# Side-chain replacements in a minibinder against a Rhodococcus LppP/LprE lipoprotein

The surface covered by the binder was made mostly of loops, with a few strand residues alongside, and it mixed aromatic rings and prolines with small polar and acidic side chains. It belonged to an LppP/LprE family lipoprotein from an unclassified Rhodococcus, and the 68-residue binder met it with three helices.

Target sequence: MGTSEAEPLCLDLTWGQVPQAVDSLPLVFADSPWVATDMGDPCASFTWVEALPYGATVSSPTHLLFFHDAEYLGTATSEPYGFTSVAAQSADTITVSYRWPLAADANANPTGGPATIDYRWDGTQVT

Starting binder: NSERERAEYYRRKARELIERLKGIPEARELIEAAEKAARLYEKGEVSIDELEARAYALPNFALYLEHQ

Structure prediction before any mutation:
Amino acid sequence: MGTSEAEPLCLDLTWGQVPQAVDSLPLVFADSPWVATDMGDPCASFTWVEALPYGATVSSPTHLLFFHDAEYLGTATSEPYGFTSVAAQSADTITVSYRWPLAADANANPTGGPATIDYRWDGTQVT
Amino acid sequence: NSERERAEYYRRKARELIERLKGIPEARELIEAAEKAARLYEKGEVSIDELEARAYALPNFALYLEHQ
């Protein structure tokens, strides 16, 4: 059970700010709408939502959407990337891993990287 | 039809990144793999998944270089 104050600030994948933010993303494929597929702590002040095109795999384009106090802040990157996962989350930092398949790797088993990027809430914006 | 749209997107993504990365020796094998996947896909010898995976290797590697 959430607190009464926390309920307006907790995200839900299926209603409210999350579907609205996901629906605002430019489509990559006209017949494959973005779907919110995962999220960090829904009640954390700084948190994330993962969006994938319908029917996606691990290599499919992925957006990460950031929220602070339930306000949508935008995506981690202007364009979506493949092989994206959240590696860690703290109160002010979300760490994202971007991998790639080396030439000899199977498509679903990327061993390149990771490129590890910290997205930090500085009190006003994500940096 | 949906697959054709996806293939066009991945080919465009790869071309853009190849132009940006072609002077970087560490990207050479990734570029070769992306070019090979595009050729084999056009011949029907690999699936769209192979094209997708190799197309996304390039922008992810570019992120790695930018974050260094």

All structures were computed and all outcomes came from comparing those models, so nothing here was measured. Each round made one or more replacements in the template, meaning the best design up to that point.

## Round 1: Y9R/N60Q

Binder Y9, in helix 1, lay against target V28 and F29. Binder N60, in helix 3, touched target W100 and hydrogen-bonded to the backbone of G82 and R99. The modeled complex suggested that Y9R/N60Q greatly loosened binding, and the template was kept.

Q60 retained those backbone bonds, but R9 lost target V28, and binder E5 let go of target F29 and A30. Arginine may have been a poor cover for this nonpolar patch, though this round could not separate the replacements.

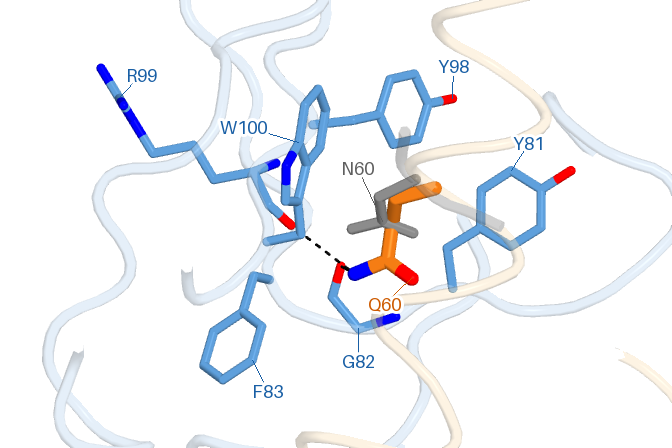
N60Q near target G82, R99 and W100, with the old side chain gray, the new one orange and target residues blue. Each close-up shows one of several predicted models, with close polar atoms joined by dashes; the description keeps to bonds found in a majority of the models.

## Round 2: A53Q

Binder A53, in helix 3, rested against target F83 and N107. With A53Q swapped in, the design was predicted to be a weaker binder and was dropped.

Q53 added a hydrogen bond to the backbone of target N107, but binder R54 lost target P101 and binder Y56 lost target F83. The longer side chain probably unsettled its neighbors.

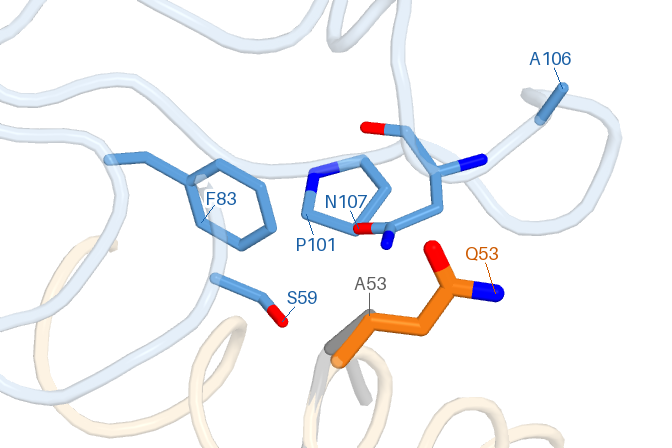
A53Q with target F83, P101 and N107.

## Round 3: E52D

Binder E52, in helix 3, hydrogen-bonded to target T57, S59 and S60. When E52D was introduced, predicted binding held about steady, and the template stayed.

The shorter D52 reached only target S59. The full set of glutamate bonds apparently added little, perhaps because water competes well for such hydroxyl groups.

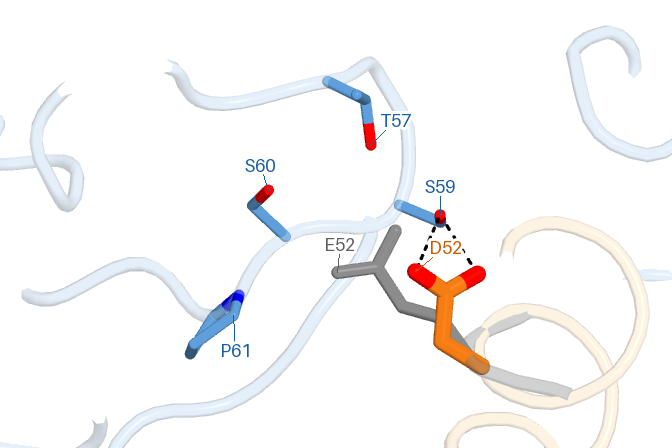
E52D with target T57, S59 and S60.

## Round 4: L30F

Binder L30, in helix 2, leaned on target W100. The computed effect of L30F was lower affinity, so leucine stayed.

F30 touched target L102 as well as W100, while binder A33 lost target A103 and binder R54 lost its bond to the P101 backbone. The larger ring may have nudged this target loop away.

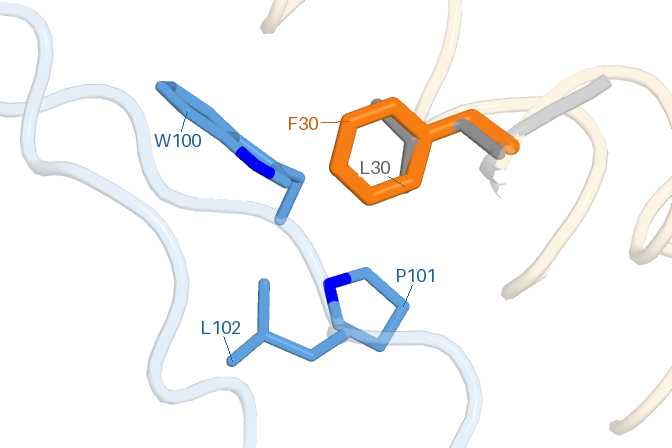
L30F with target W100, P101 and L102.

## Round 5: L63F/Y64F

Near the end of helix 3, binder L63 nestled among target Y81, Y98 and I117, and binder Y64 lay against target W100 and A115. The models suggested that L63F/Y64F loosened binding, and neither was retained.

Both phenylalanines kept the old partners and F63 added target T77, but binder Y56 lost target F83. These small shifts did not clearly explain the decline or assign it to either replacement.

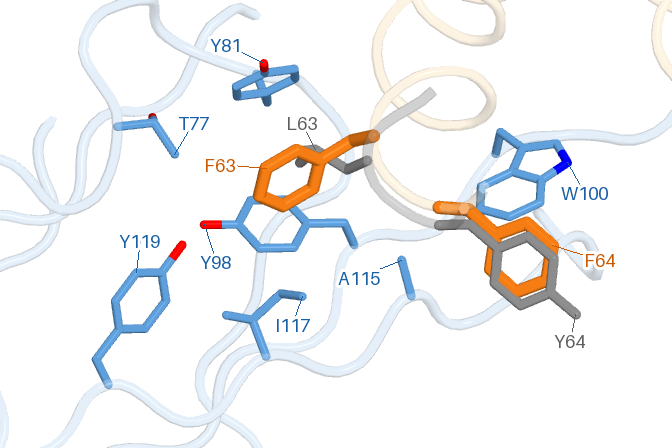
L63F/Y64F with target Y81, Y98, W100, A115 and I117.

## Round 6: N60Q

This round changed only binder N60, which touched target W100 and bonded to the G82 and R99 backbone. Swapping in N60Q gave a weaker predicted binder, and the template stood.

Q60 touched more of the target, including Y81 and Y98, but lost the bond to R99. Its extra methylene probably made the amide harder to position in this setting. The decline was smaller than in round 1, suggesting that Y9R had added a cost there.

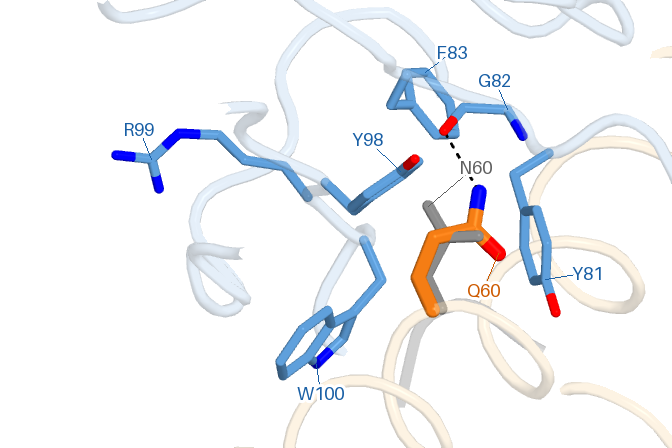
N60Q with target Y81, G82, Y98, R99 and W100.

## Round 7: E5K/K13R

In helix 1, binder E5 touched target F29, bonded to the A30 backbone and sat near the like charge of D31. Binder K13 formed a salt bridge with target E79. When E5K/K13R was introduced, modeled binding barely moved, and the pair was not adopted.

K5 found no lasting partner. R13 preserved the salt bridge and added a bond to the target P80 backbone. Either these positions mattered little or gains and losses cancelled.

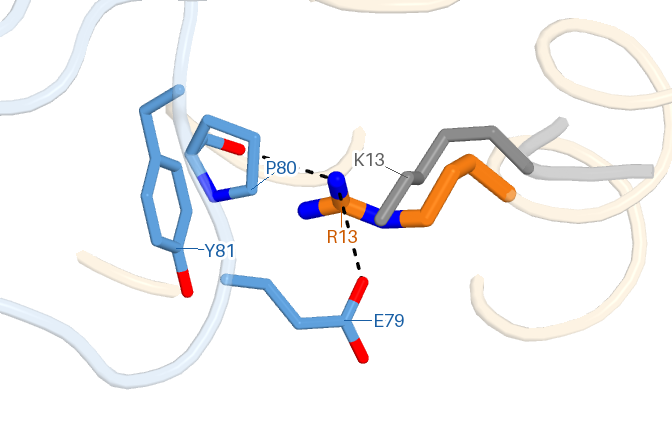
K13R with target E79, P80 and Y81.

## Round 8: K13I/A53R

Binder K13 paired with target E79, and binder A53 sat against target F83 and N107. What K13I/A53R did, by prediction, was lower affinity, leaving the template unchanged.

I13 made no stable contact with the target, and R53 kept only F83. The missing salt bridge, the bulk at position 53, or both could have been responsible.

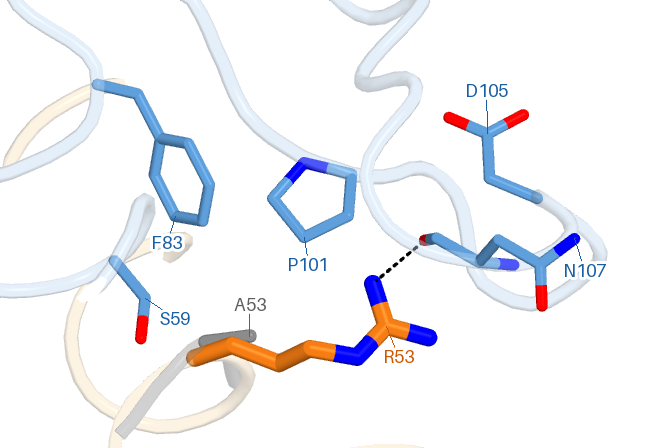
A53R with target F83, P101 and N107.

## Round 9: Y64R/H67Y

Binder Y64 covered target W100 and A115, while binder H67, at the tip of helix 3, touched target I117. The modeled complex pointed to looser binding with Y64R/H67Y, which was set aside.

R64 kept target W100 but traded A115 for a bond to the P114 backbone, and Y67 stayed on I117. A charged group may have suited this nonpolar patch less than a ring, although neither replacement was tested alone.

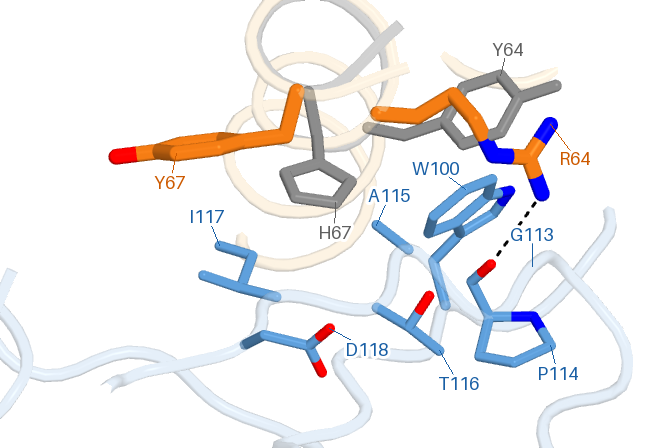
Y64R/H67Y with target W100, P114, A115 and I117.

## Round 10: N60Y

The amide of binder N60 bonded to the backbone of target G82 and R99, beside W100. With N60Y in place, the binder was expected to be weaker, so asparagine remained.

Y60 contacted target Y81, Y98, W100 and A115 but made neither backbone bond. Broader aromatic contact apparently could not make up for a compact, well-placed amide.

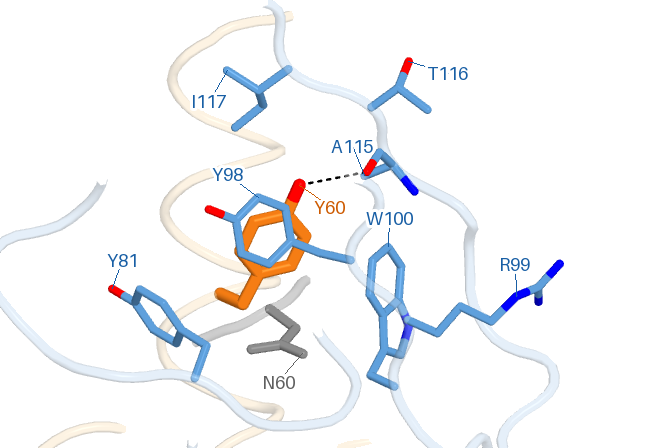
N60Y with target Y81, Y98, W100 and A115.

## Round 11: A53L

The methyl group of binder A53 met target F83 and N107. When A53L entered the template, predicted binding declined, and the replacement was discarded.

L53 touched target P101 instead, and binder E52 lost target T57 and S60. Since nonpolar leucine fared poorly just as polar glutamine had, size seemed the likelier problem.

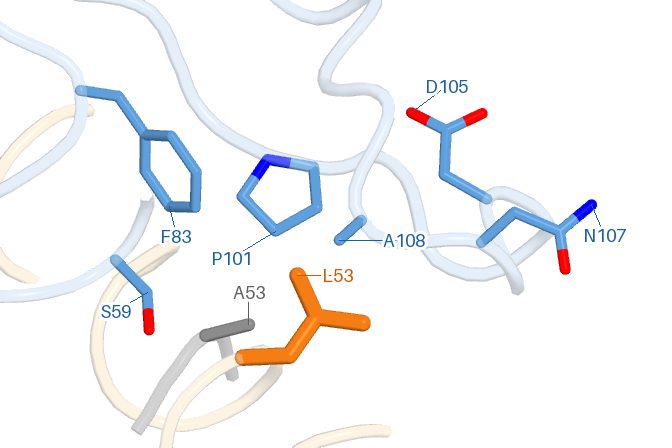
A53L with target F83, P101 and N107.

## Round 12: A57E/N60M

Binder A57, in helix 3, sat against target W100 and P101, one turn from binder N60 and its bonds to the target G82 and R99 backbone. In the computed comparison, A57E/N60M lowered affinity sharply and was not kept.

E57 placed a charge against the same nonpolar rings. M60 touched target Y81, Y98 and W100 but lacked the amide needed for the backbone bonds. Both changes were plausible costs, and their shares were unknown.

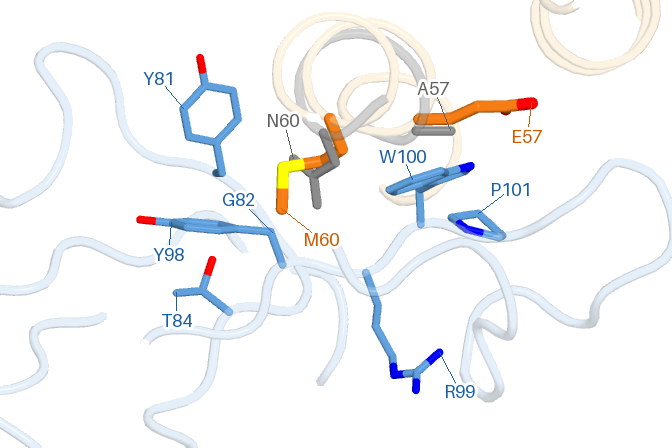
A57E/N60M with target Y81, Y98, W100 and P101.

## Round 13: R6I/F61L

Binder R6, in helix 1, lay along target F29, and binder F61, in helix 3, met target W100. The models indicated that R6I/F61L loosened binding, so the template carried on.

I6 and L61 kept the same partners, though binder E5 lost target F29 and A30. Smaller aliphatic groups may have covered the target's rings less well, but the contacts did not settle the cause.

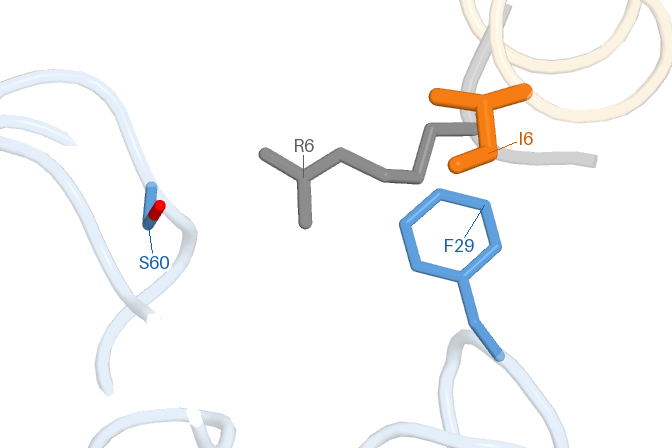
R6I with target F29 and S60.

## Round 14: A53Y

Binder A53 occupied the spot next to target F83 and N107. Swapping in A53Y left a weaker predicted binder, and alanine stayed.

Y53 added target P101 and A108 and bonded to the backbone of A108 and N109. Meanwhile binder E52 lost target S60, and binder R54 lost its bond to P101. Again, a larger residue seemed to gain contacts at its neighbors' expense.

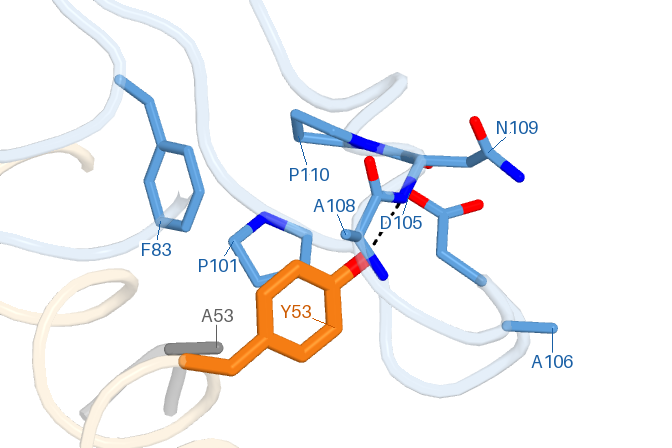
A53Y with target F83, P101, A108 and N109.

## Round 15: Y56H/N60Q

Binder Y56, in helix 3, spanned target P61, Y81, G82 and F83, while binder N60 bonded to the target G82 and R99 backbone. When Y56H/N60Q was introduced, computed binding held roughly level, and the template was retained.

H56 gave up target Y81 and F83 but bonded to the S59 backbone, and Q60 made both of asparagine's backbone bonds. Because N60Q alone had been unfavorable, histidine appeared to compensate, perhaps by leaving room for the longer amide.

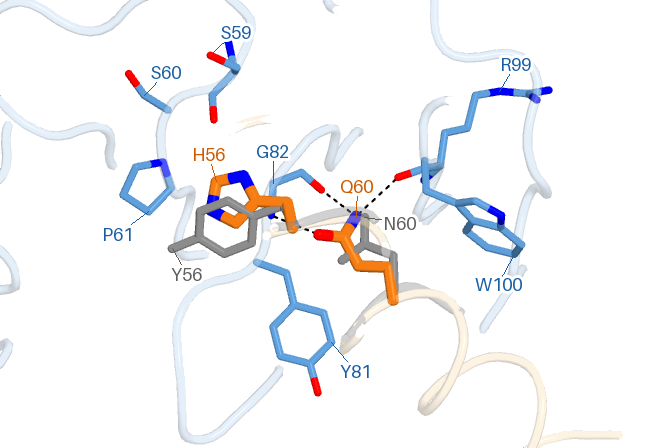
Y56H/N60Q with target S59, P61, G82, R99 and W100.

## Round 16: A53D

Binder A53 made only simple side-chain contact with target F83 and N107. The predicted effect of A53D was reduced affinity, and it was not carried forward.

D53 bonded to target S59 and the A108 backbone, yet binder E52 and R54 lost their bonds to target T57 and P101, respectively. Even this modest enlargement appeared to disturb the site.

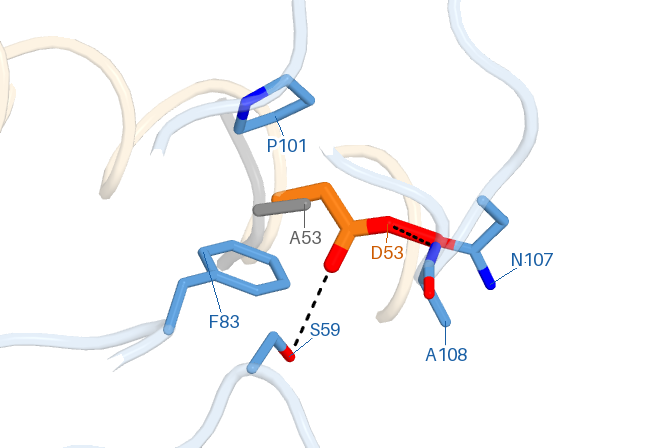
A53D with target S59, F83, N107 and A108.

## Round 17: Y9W/E52R

Binder Y9 rested on target V28 and F29, and binder E52 bonded to target T57, S59 and S60. The modeled complex suggested that Y9W/E52R greatly tightened binding, and this design became the template.

W9 kept target V28 and F29 and extended to P61, while R52 bonded to T57 and S59. Binder R6 gained a salt bridge with target D31 and a bond to S32, though it had also done so in the unfavorable round 10. The broader indole may have covered the nonpolar patch better, and arginine may have suited a target with many acidic residues. Neither was tested alone, so the gain belonged to the pair.

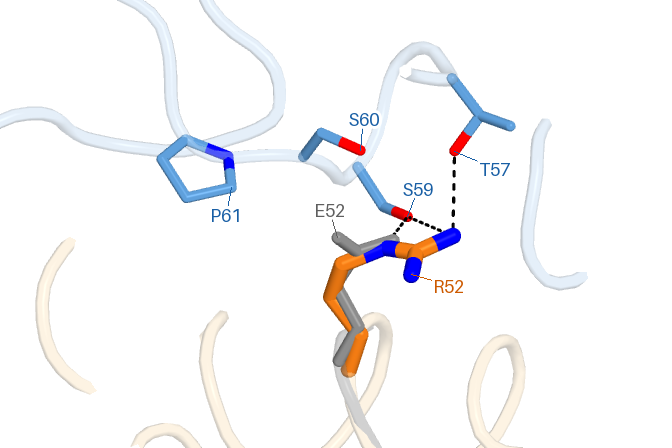
E52R with target T57, S59, S60 and P61.

## Round 18: A33E/N60G

In the new template, binder A33 in helix 2 had no persistent target contact. Binder N60 touched target Y81 and Y98 and still bonded to the G82 and R99 backbone. With A33E/N60G swapped in, the binder was predicted to be far weaker, and the round 17 design stood.

E33 reached target A103, but G60 merely grazed W100 and A115 and lost the backbone bonds. Glycine also tends to destabilize helices. It was the likelier cause, although A33E could not be excluded.

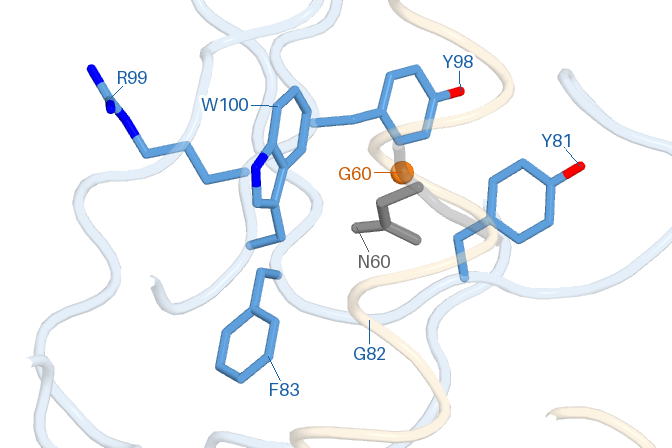
N60G with target Y81, G82, Y98 and R99.

## Round 19: P59K

Binder P59, in helix 3, touched target Y81. When P59K was introduced, predicted binding improved, and the replacement was carried forward.

K59 stayed against target Y81, formed a salt bridge with E79 and bonded to the P80 backbone. Binder K13 lost its own bridge to E79, so that pairing had changed hands, and binder E29 and A33 gained contact with target A103. Lysine probably suited the site by laying its carbon chain along the ring and its charge by the acid. Removing proline may also have relaxed the helix.

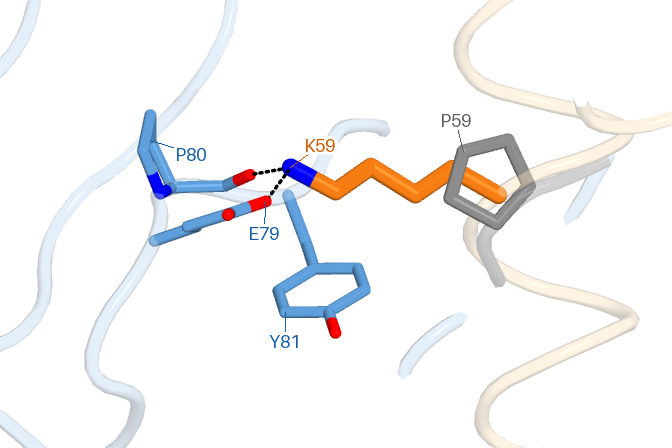
P59K with target E79, P80 and Y81.

## The final design and what the target wants

The best design carried Y9W/E52R/P59K. It was predicted to bind far better than the starting binder, with a confidently modeled interface.

Final binder: NSERERAEWYRRKARELIERLKGIPEARELIEAAEKAARLYEKGEVSIDELRARAYALKNFALYLEHQ

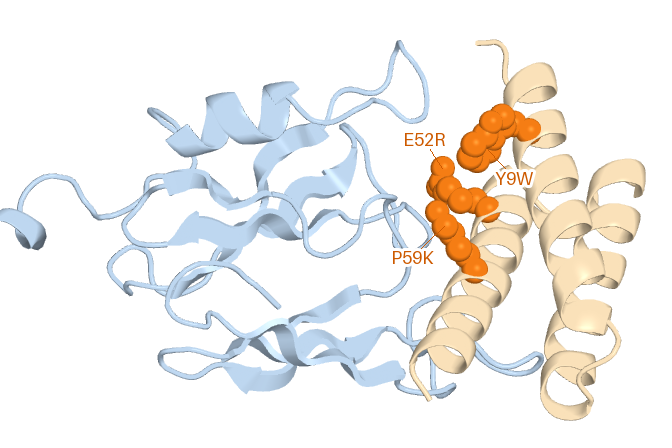
The whole final complex, with the target pale blue, the binder pale orange and side chains that differ from the start as orange spheres.

The predictions favored an interface carried by helix 3, with a compact amide at binder position 60 bonding to the backbone of target G82 and R99. Every design lacking that asparagine fared worse, except for glutamine paired with H56. At position 53 they favored alanine over every larger residue tried, whether polar, charged or nonpolar.

Around target W100 and the adjoining surface, the models favored keeping binder L30, A57, F61, L63 and Y64, although only L30 was tested alone. Against target V28 and F29 they favored a large aromatic at position 9. That tryptophan arrived together with arginine at 52, facing target T57 and S59. Lysine at 59, beside target E79 and Y81, was the one replacement predicted to help by itself.

The changes to avoid, by these predictions, were added bulk at positions 30 and 53, loss of the amide at 60 and, less certainly, charges on the nonpolar contacts at 9, 57 and 64. Extra contacts from a new side chain often came with weaker predicted binding when its neighbors lost theirs.